The target is an ArsR-family DNA-binding transcriptional regulator from Micrococcales.

Target sequence: MIWSQSGKTREIDLQVRTLAHPGRSELRLDAVLSALSDPVRRQIVSQLADVPGEQACSAFQLPVSKSTSTHHFRVLREAGVIEQHYRGTAILNSLRAADLEAQFPGLLRAVLQAAIKEASATATAARPQAGQLNAEV

Starting antibody Fv, with heavy (HC) and light (LC) chains each numbered sequentially: VH: QVQLVQSGAEVKKPGSSVKVSCKASGGFSDFVIISWVRQAPGQGLEWMGGIGLLLDKPNYAQKFQGRVTITADESTSTAYMELSSLRSEDTAVYYCARHEYGSIESVWFNIWGQGTMVTVSS VL: DIQMTQSPSTLSASVGDRVTITCRASQSVLISLAWYQQKPGKAPKLLIYKASKLASGVPSRFSGSGSGTEFTLTISSLQPDDFATYYCQQDNRFPLTFGGGTKVEIK

In silico complex, binder last:
């Protein structure tokens, strides 16, 4: 069953250039927790949680190399935390928040809120004067 | 089958406040962003603000910053918009709308409430 | 803020006409662009999302195209039910913004 074999080039480029994603019912808690255990991946997810639309990979300023960034996006995609798709040569990313909420109610929110609290505590410890920005909600 | 049902029409005096509710049938588990959009008579659509349900983080259009407060109560599946210091130019139909992202397996759709007429007059 | 400029503001057309409405964003919104139809006294109805994807239950005579800053909504053969006002909206980033609207009137 070879869906990528021959066809109209125009239609193949629009329909076949997809990336593999687990379906909603295929999401695994182990994979999601592992994907969210890395601070760079939580930075990606937090940035996606702050916007309604999709973001190109180039919209992220991450503290790692480009090859390492690509790995992080792949881990998030394969775990089902983000959706990726091609638009021309760019890869657009969006958060699979509805799928995660359906399978693991409250998980993504709890992880991101904890990450915000941890980052606030670290910023306060790094500044002699207490940092004021605590995104508590 | 998700519906947004808004509270009823209101008549208000200048300087007062109004709080419009928006209840989601079927709950908020699939809602990520609830927006409030108003439309004055004969005018276009104007986004006032919205709340991202994941982090309970409101965002406001600059025009309404300081006068609008948007909240959500997940236990009752209800979002609220409160507009203070009302003026006659705030007379409009106020809509809530759902902005969905984050589902790979379902078709994106945008669902609107029926609208709430708010009339501000002396 | 991303400003959305719609043109024309008013368009007169006959049943059967091909109608094209344009929307320009002041900065790139990628494909995060929706089109709505609104009739008097009714809430807006989603027609197109992600620039080109047809919402459920929307007739195939409606189509959307574009990316970045330039977008079009096309009605291939205008029907009596299509006389309405049309709005574009970007949902790439807050604040969300609408175009000024295009009223499609009977000629």
């Amino acid at each position: 069953m070879i869906w990528s074999q021959s066809g109209k080039t125009r239609e193949i480029d629009l329909q076949v250039r997809t990336l593999a994603h687990p379906g909603r019912s295929e999401l695994r808690l182990d994979a999601v927790l592992s994907a969210l255990s890395d601070p760079v991946r939580r930075q990606i997810v937090s940035q996606l949680a702050d916007v309604p639309g999709e973001q190109a990979c180039s919209a992220f300023q991450l503290p790692v190399s480009k090859s390492t960034s690509t790995h992080h996006f792949r881990v998030l995609r394969e775990a089902g935390v983000i959706e990726q798709h091609y638009r021309g040569t760019a890869i657009l990313n969006s958060l699979r928040a509805a799928d995660l909420e359906a399978q693991f109610p409250g998980l993504l929110r709890a992880v991101l809120q904890a990450a915000i609290k941890e980052a606030s505590a670290t910023a306060t410890a790094a500044r002699p004067q207490a940092g004021q920005l605590n995104a508590e909600v | 089958q998700v519906q947004l049902v808004q509270s009823g029409a209101e008549v208000k005096k200048p300087g007062s406040s109004v709080k419009v509710s928006c209840k989601a049938s079927g709950g908020f588990s699939d809602f990520v962003i609830i927006s409030w959009v108003r439309q004055a008579p004969g005018q276009g659509l104007e986004w006032m603000g919205g709340i991202g349900l994941l982090l309970d983080k409101p965002n406001y259009a600059q025009k309404f910053q300081g006068r609008v407060t948007i909240t959500a109560d997940e236990s009752t599946s209800t979002a609220y918009m409160e507009l203070s210091s009302l003026r006659s130019e705030d007379t409009a139909v106020y809509y809530c709308a759902r902005h969905e992202y984050g589902s790979i397996e379902s078709v994106w759709f945008n669902i609107w409430g029926q609208g709430t007429m708010v009339t501000v007059s002396s | 803020d991303i400003q959305m400029t719609q043109s024309p503001s008013t368009l007169s057309a006959s049943v059967g006409d091909r109608v094209t409405i344009t929307c320009r964003a002041s900065q790139s919104v990628l494909i995060s662009l929706a089109w709505y139809q609104q009739k008097p006294g009714k809430a807006p109805k989603l027609l197109i999302y992600k620039a080109s994807k047809l919402a459920s239950g929307v007739p195939s005579r409606f189509s959307g195209s574009g990316s970045g800053t330039e977008f079009t909504l096309t009605i291939s053969s205008l029907q009596p039910d299509d006389f309405a006002t049309y709005y574009c909206q970007q949902d790439n980033r807050f604040p969300l913004t609408f175009g000024g609207g295009t009223k499609v009137e009977i000629k």

All structures and changes in binding described here are computed predictions, not measurements.

Is binding impaired by HC I33R/L54E with LC N92W? HC I33 (CDR-H1) rests on target P52, HC L54 (CDR-H2) lies against target L108 and R109, and LC N92 (CDR-L3) hydrogen-bonds to the target E54 backbone.

Prediction: Yes, impaired. HC R33 bonds to the backbone of target A49 and V51, and LC W92 leans on target E54, but HC E54 makes little contact. A charge probably suits this hydrophobic patch poorly, though the edits are not tested separately.

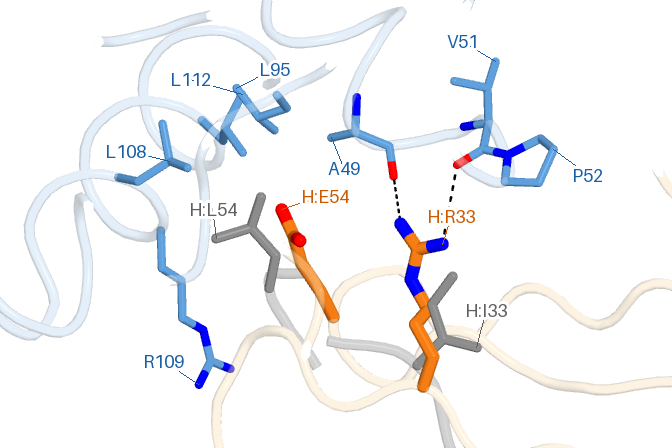
HC L54E and I33R near target A49, V51, P52, L108 and R109, with old side chains gray, new ones orange and target residues blue. Here and below, any dashes link polar atoms that lie close in one sampled model; only those that persist from model to model count as bonds in the text.

If only improvements count, does LC L30K/L96I qualify? LC L30 (CDR-L1) grazes target E54, A56 and L92, while LC L96 (CDR-L3) sits against target P52.

Prediction: It doesn't; binding drops sharply. The mutant cannot be placed reliably on the target, so the cause stays unknown.

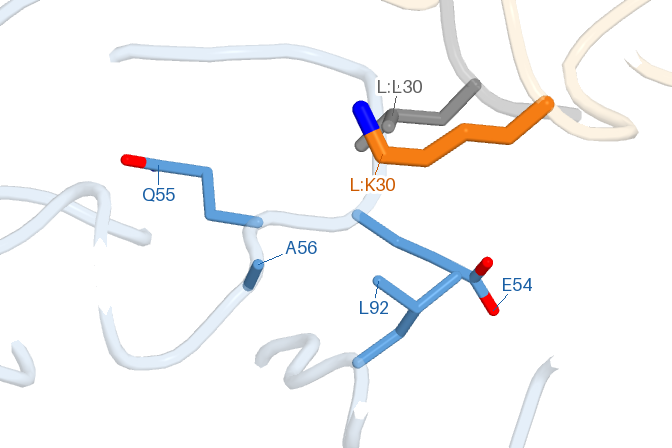
LC L30K beside target E54, Q55, A56 and L92.

Does HC E105Y with LC L30N make the binder stick better? HC E105 (CDR-H3) touches target G23 and bonds to the target R24 backbone; LC L30 makes only glancing contact.

Prediction: No, it makes binding worse. The pose is again uncertain, leaving no contacts to interpret.

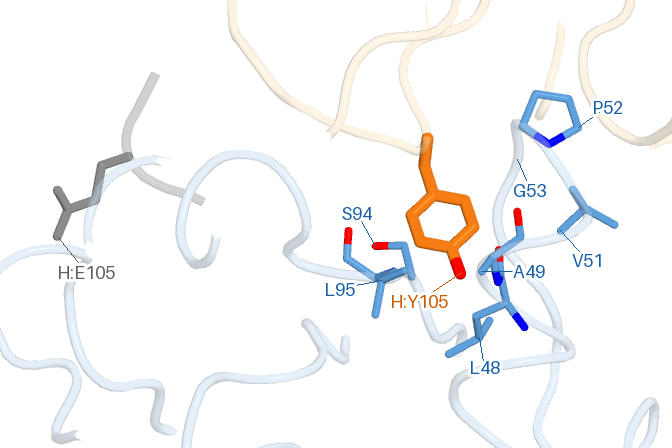
HC E105Y, laid onto the earlier design's pose, near target A49, V51, P52 and L95.

Where does HC Y101I/E105Y belong: stronger binder, weaker binder or no change? In CDR-H3, HC Y101 covers target A97, and HC E105 meets target G23 and R24.

Prediction: Weaker binder. HC I101 touches target A49 instead, and HC Y105 finds no lasting partner. HC S103 and I104 lose their hydrogen bonds to target D99, suggesting a displaced loop.

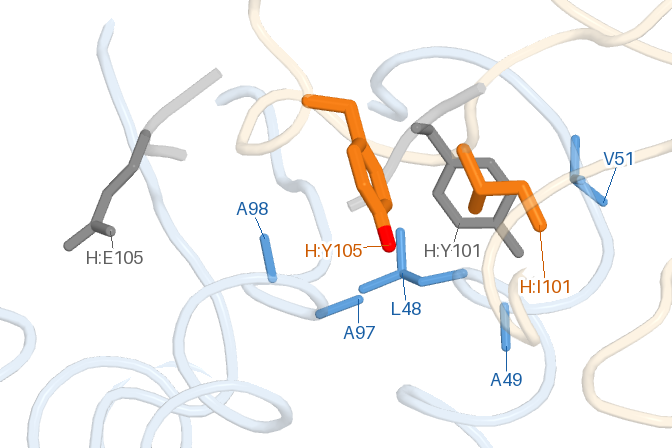
HC Y101I/E105Y near target A49, A97 and A98, with the old binder laid onto the new pose.

Does binding suffer with HC L53D/G102S/S103N? The HC L53 backbone (CDR-H2) bonds to target R109. In CDR-H3, HC G102 skims target L95 through A98, and HC S103 hydrogen-bonds to target R24 and D99.

Prediction: Yes, severely. No dependable pose emerges, and no single edit can be blamed.

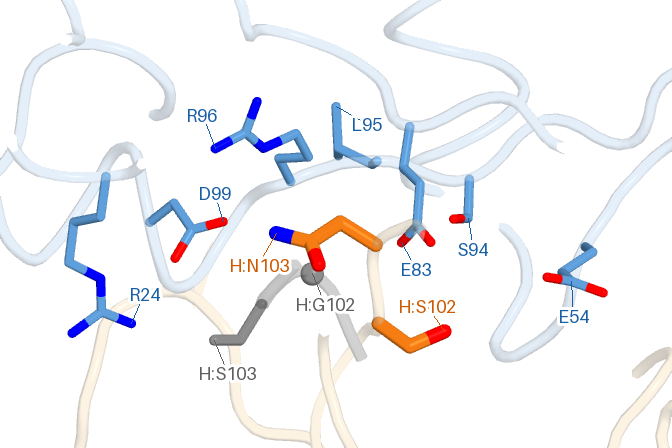
HC G102S/S103N, laid onto the earlier design's pose, near target R24, L95, R96 and D99.

Does LC D91Y/F94W qualify as an improvement? Both CDR-L3 residues touch target P52, and LC D91 also pairs backbone to backbone with target G53.

Prediction: It qualifies; binding goes up, and this mutant becomes the current lead. LC Y91 keeps the backbone pairing. LC W94 stays on target P52 and adds a hydrogen bond to the target D50 backbone. Tryptophan's ring NH, which phenylalanine lacks, plausibly helps, as may removing an aspartate from this acidic neighborhood.

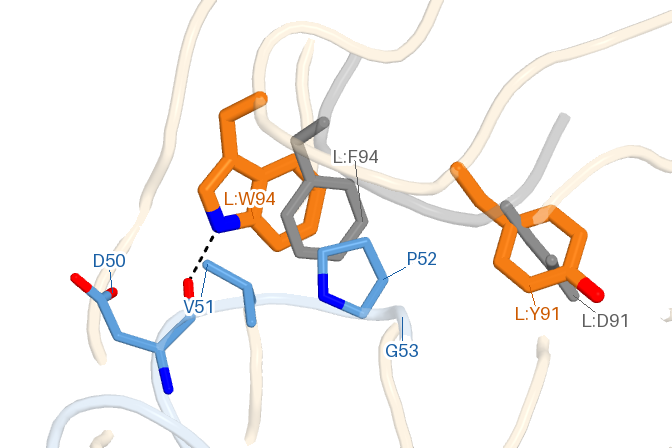
LC D91Y/F94W around target D50, V51, P52 and G53.

Would HC F31R with LC L30R tighten binding? In the current lead, HC F31 (CDR-H1) lies on target A97 and E101, and LC L30 touches target L92.

Prediction: No, it makes binding far worse. Both arginines keep those contacts, and HC R31 adds target A98, so the contacts don't explain the drop. Every mutant that replaces LC L30 has lost ground, though always with another edit present.

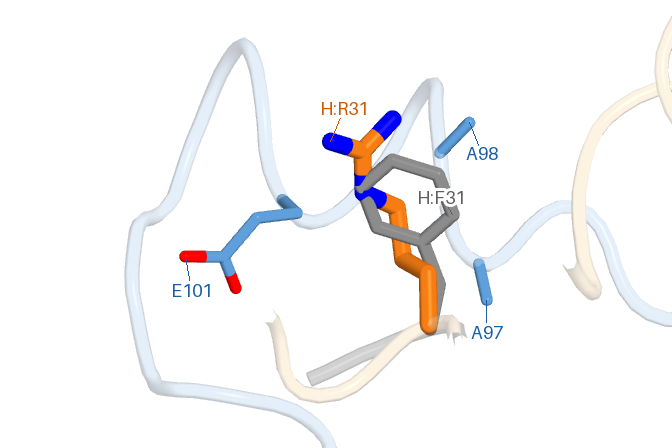
HC F31R beside target A97, A98 and E101.

Is LC I31L/W94M a stronger binder, a weaker one or unchanged? LC I31 (CDR-L1) leans on target R87, while LC W94 engages target P52 and the D50 backbone.

Prediction: Weaker binder. LC L31 still meets target R87, but LC M94 only brushes target D50 through P52. Methionine has neither a flat ring nor a side-chain hydrogen-bond donor, the likely reason.

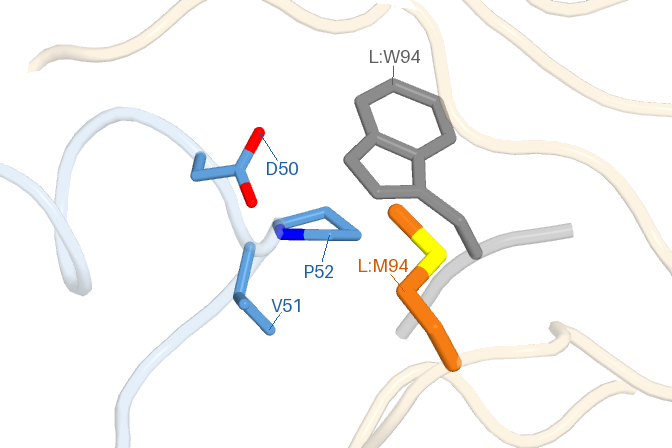
LC W94M near target D50, V51 and P52.

Is binding impaired by HC I104R with LC S32N? HC I104 (CDR-H3) contacts target H21, E83 and R96, and its backbone bonds to target D99. LC S32 (CDR-L1) hardly reaches target G53 and E54.

Prediction: Not at all; it's enhanced, and both edits enter the current lead. HC R104 only grazes target E83, but LC N32 settles on target G53 and bonds to the E54 backbone. HC W108 also reaches target P52. A closer fit around this target loop may explain the gain, though neither edit is isolated.

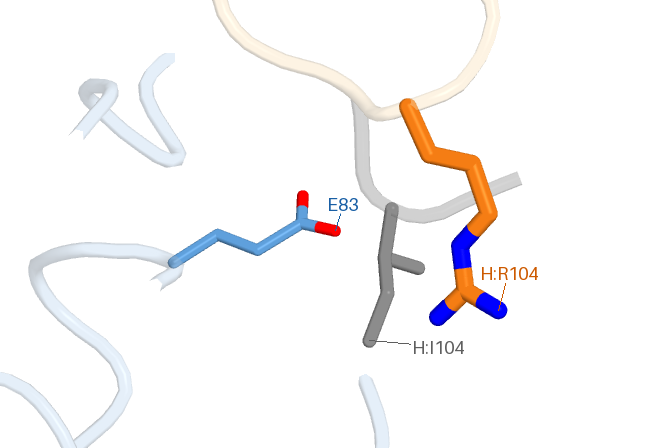
HC I104R near target E83, with the old binder laid onto the new pose.

Counting only gains in binding, does LC N92V/W94Y make the cut? LC N92 now bonds to target Q55 through its own backbone, and LC W94 still holds target D50 and P52.

Prediction: It doesn't; binding is flat, and the current lead stays. LC V92 keeps the backbone bond, which needs no particular side chain. LC Y94 bonds to the target D50 backbone and lies against D50 and V51, so another aromatic donor apparently serves here.

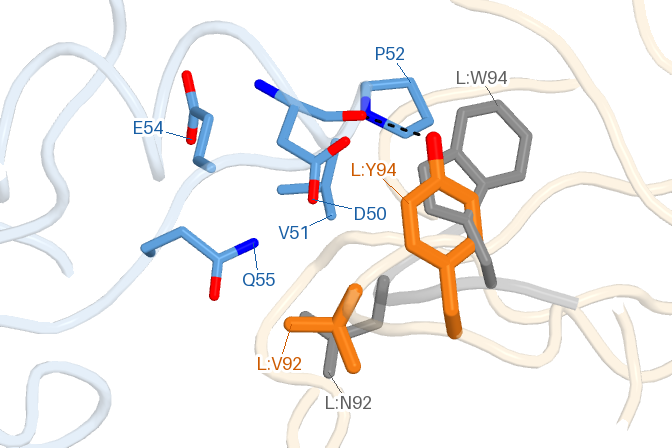
LC N92V/W94Y along target D50, V51, P52, E54 and Q55.

Does HC D30Q/G102W help the binder stick? HC D30 (CDR-H1) forms a salt bridge with target R109 but sits near the like-charged target E101. HC G102 pairs with the backbone of target A97 and A98.

Prediction: No, binding stays roughly where it was. HC Q30 trades the salt bridge and the repulsion for a hydrogen bond to target E101, while HC W102 loses the backbone pairing. Gains and losses may cancel.

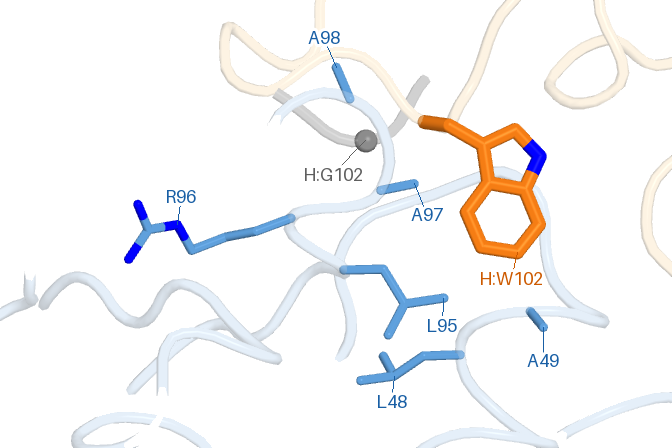
HC G102W near target L95, R96, A97 and A98.

Which bin fits LC I31Q/W94D: stronger, weaker or no change? LC I31 rests against target R87 and L92, and LC W94 against target P52, with its bond to the D50 backbone.

Prediction: Weaker binder. LC Q31 hydrogen-bonds to target R87 but leaves L92. LC D94 scarcely meets target D50, and neighboring CDR-L3 contacts with target P52 and G53 disappear. Replacing a broad ring with a small acid beside another acid is probably costly.

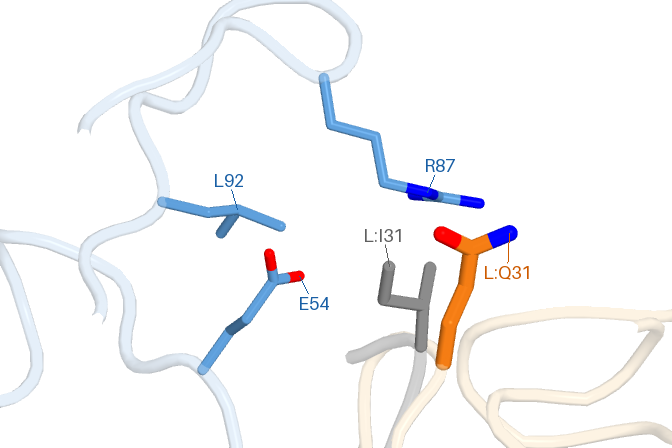
LC I31Q near target E54, R87 and L92.

Is binding harmed by HC D30F/W108Y? HC D30 lies between target R109 and E101, and HC W108 (CDR-H3) touches target P52.

Prediction: No, it's preserved, and the current lead is kept. HC F30 lies against target R109 without a salt bridge, and HC Y108 bonds to the target P52 backbone. The aspartate seems dispensable, perhaps because its attraction and repulsion offset each other.

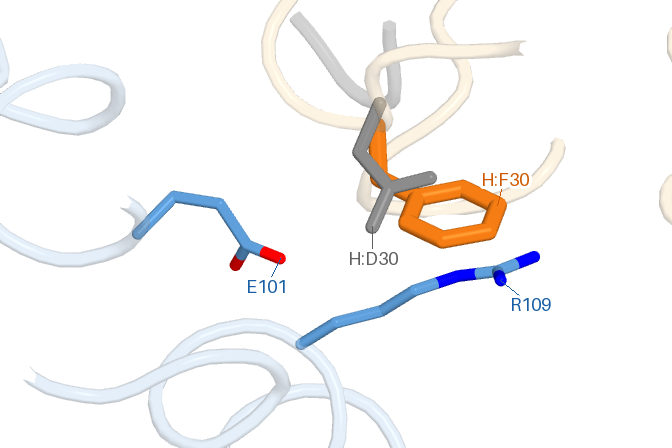
HC D30F beside target E101 and R109.

Does HC D30S/F31Y count as a gain? HC D30 faces target R109 and E101, while HC F31 covers target A97 and E101.

Prediction: It does; binding goes up, making this the current lead. HC S30 hydrogen-bonds to target E101, and HC Y31 extends onto target A98. Relief of repulsion may contribute, but mutants with glutamine or phenylalanine at HC 30 also remove the charge without a gain. The small serine, the tyrosine or their combination may be what matters.

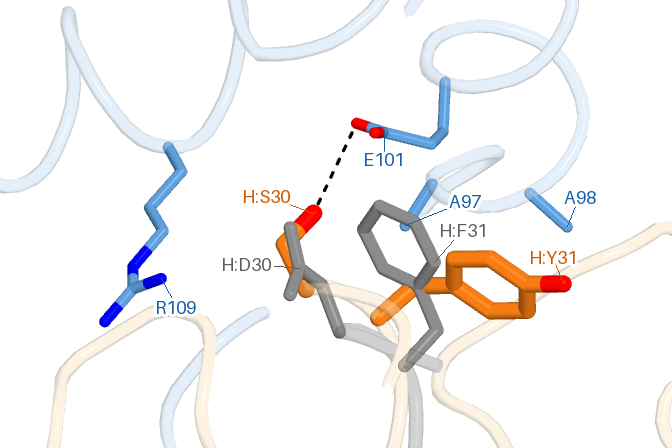
HC D30S/F31Y near target A97, A98, E101 and R109.

Does HC V32S/G52T/L55I make the binder stick better? HC V32 (CDR-H1) and G52 (CDR-H2) have no consistent target contact. HC L55 (CDR-H2) nestles among target A49, D50, L112 and I116.

Prediction: Yes, it improves binding, and the edits are kept. HC I55 has the same partners, HC T52 just reaches target A49, and HC S32 stays clear of the target. These contacts explain little. An indirect effect on loop shape is possible, since HC Y101 gains contact with target L95.

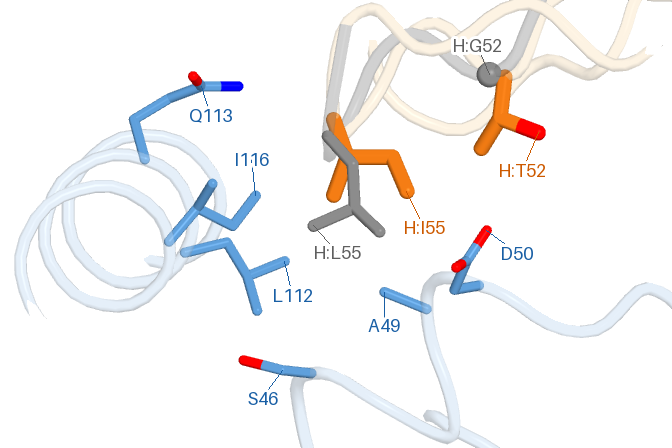
HC G52T/L55I near target A49, D50, L112 and I116.

This mutant is the best design overall, with a confidently modelled interface and predicted binding far better than at the start. It carries HC D30S/F31Y/V32S/G52T/L55I/I104R and LC S32N/D91Y/F94W.

Final sequence: VH: QVQLVQSGAEVKKPGSSVKVSCKASGGFSSYSIISWVRQAPGQGLEWMGGITLLIDKPNYAQKFQGRVTITADESTSTAYMELSSLRSEDTAVYYCARHEYGSRESVWFNIWGQGTMVTVSS VL: DIQMTQSPSTLSASVGDRVTITCRASQSVLINLAWYQQKPGKAPKLLIYKASKLASGVPSRFSGSGSGTEFTLTISSLQPDDFATYYCQQYNRWPLTFGGGTKVEIK

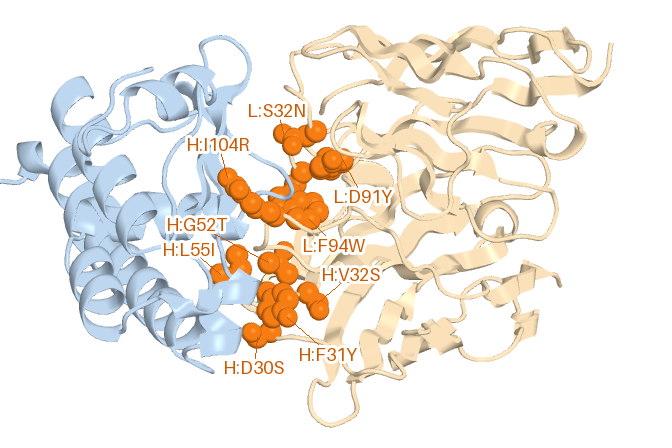
The final complex, target pale blue and binder pale orange, with side chains that differ from the start as orange spheres.

The predictions favor a binder that wraps the target's D50–Q55 stretch. They favor an aromatic hydrogen-bond donor at LC 94, tyrosine at LC 91 and asparagine at LC 32, with LC L96 and HC W108 helping to enclose target P52. Aliphatic side chains at HC 54 and 55 cover target L108, L112 and I116. Aromatics at HC 31 and 101 lie over target A97, with serine at HC 30 bonding to target E101 and glycine at HC 102 pairing with the nearby backbone. Modelled salt bridges join HC K57, E74 and R104 to target D50, R109 and E83, respectively, and LC K50 to target E54.

With the caution that edits always come in groups, the predictions disfavor non-aromatic residues at LC 94, acids at HC 53 or 54, arginine at HC 31 or 33, tyrosine at HC 105, and polar or charged replacements for LC L30.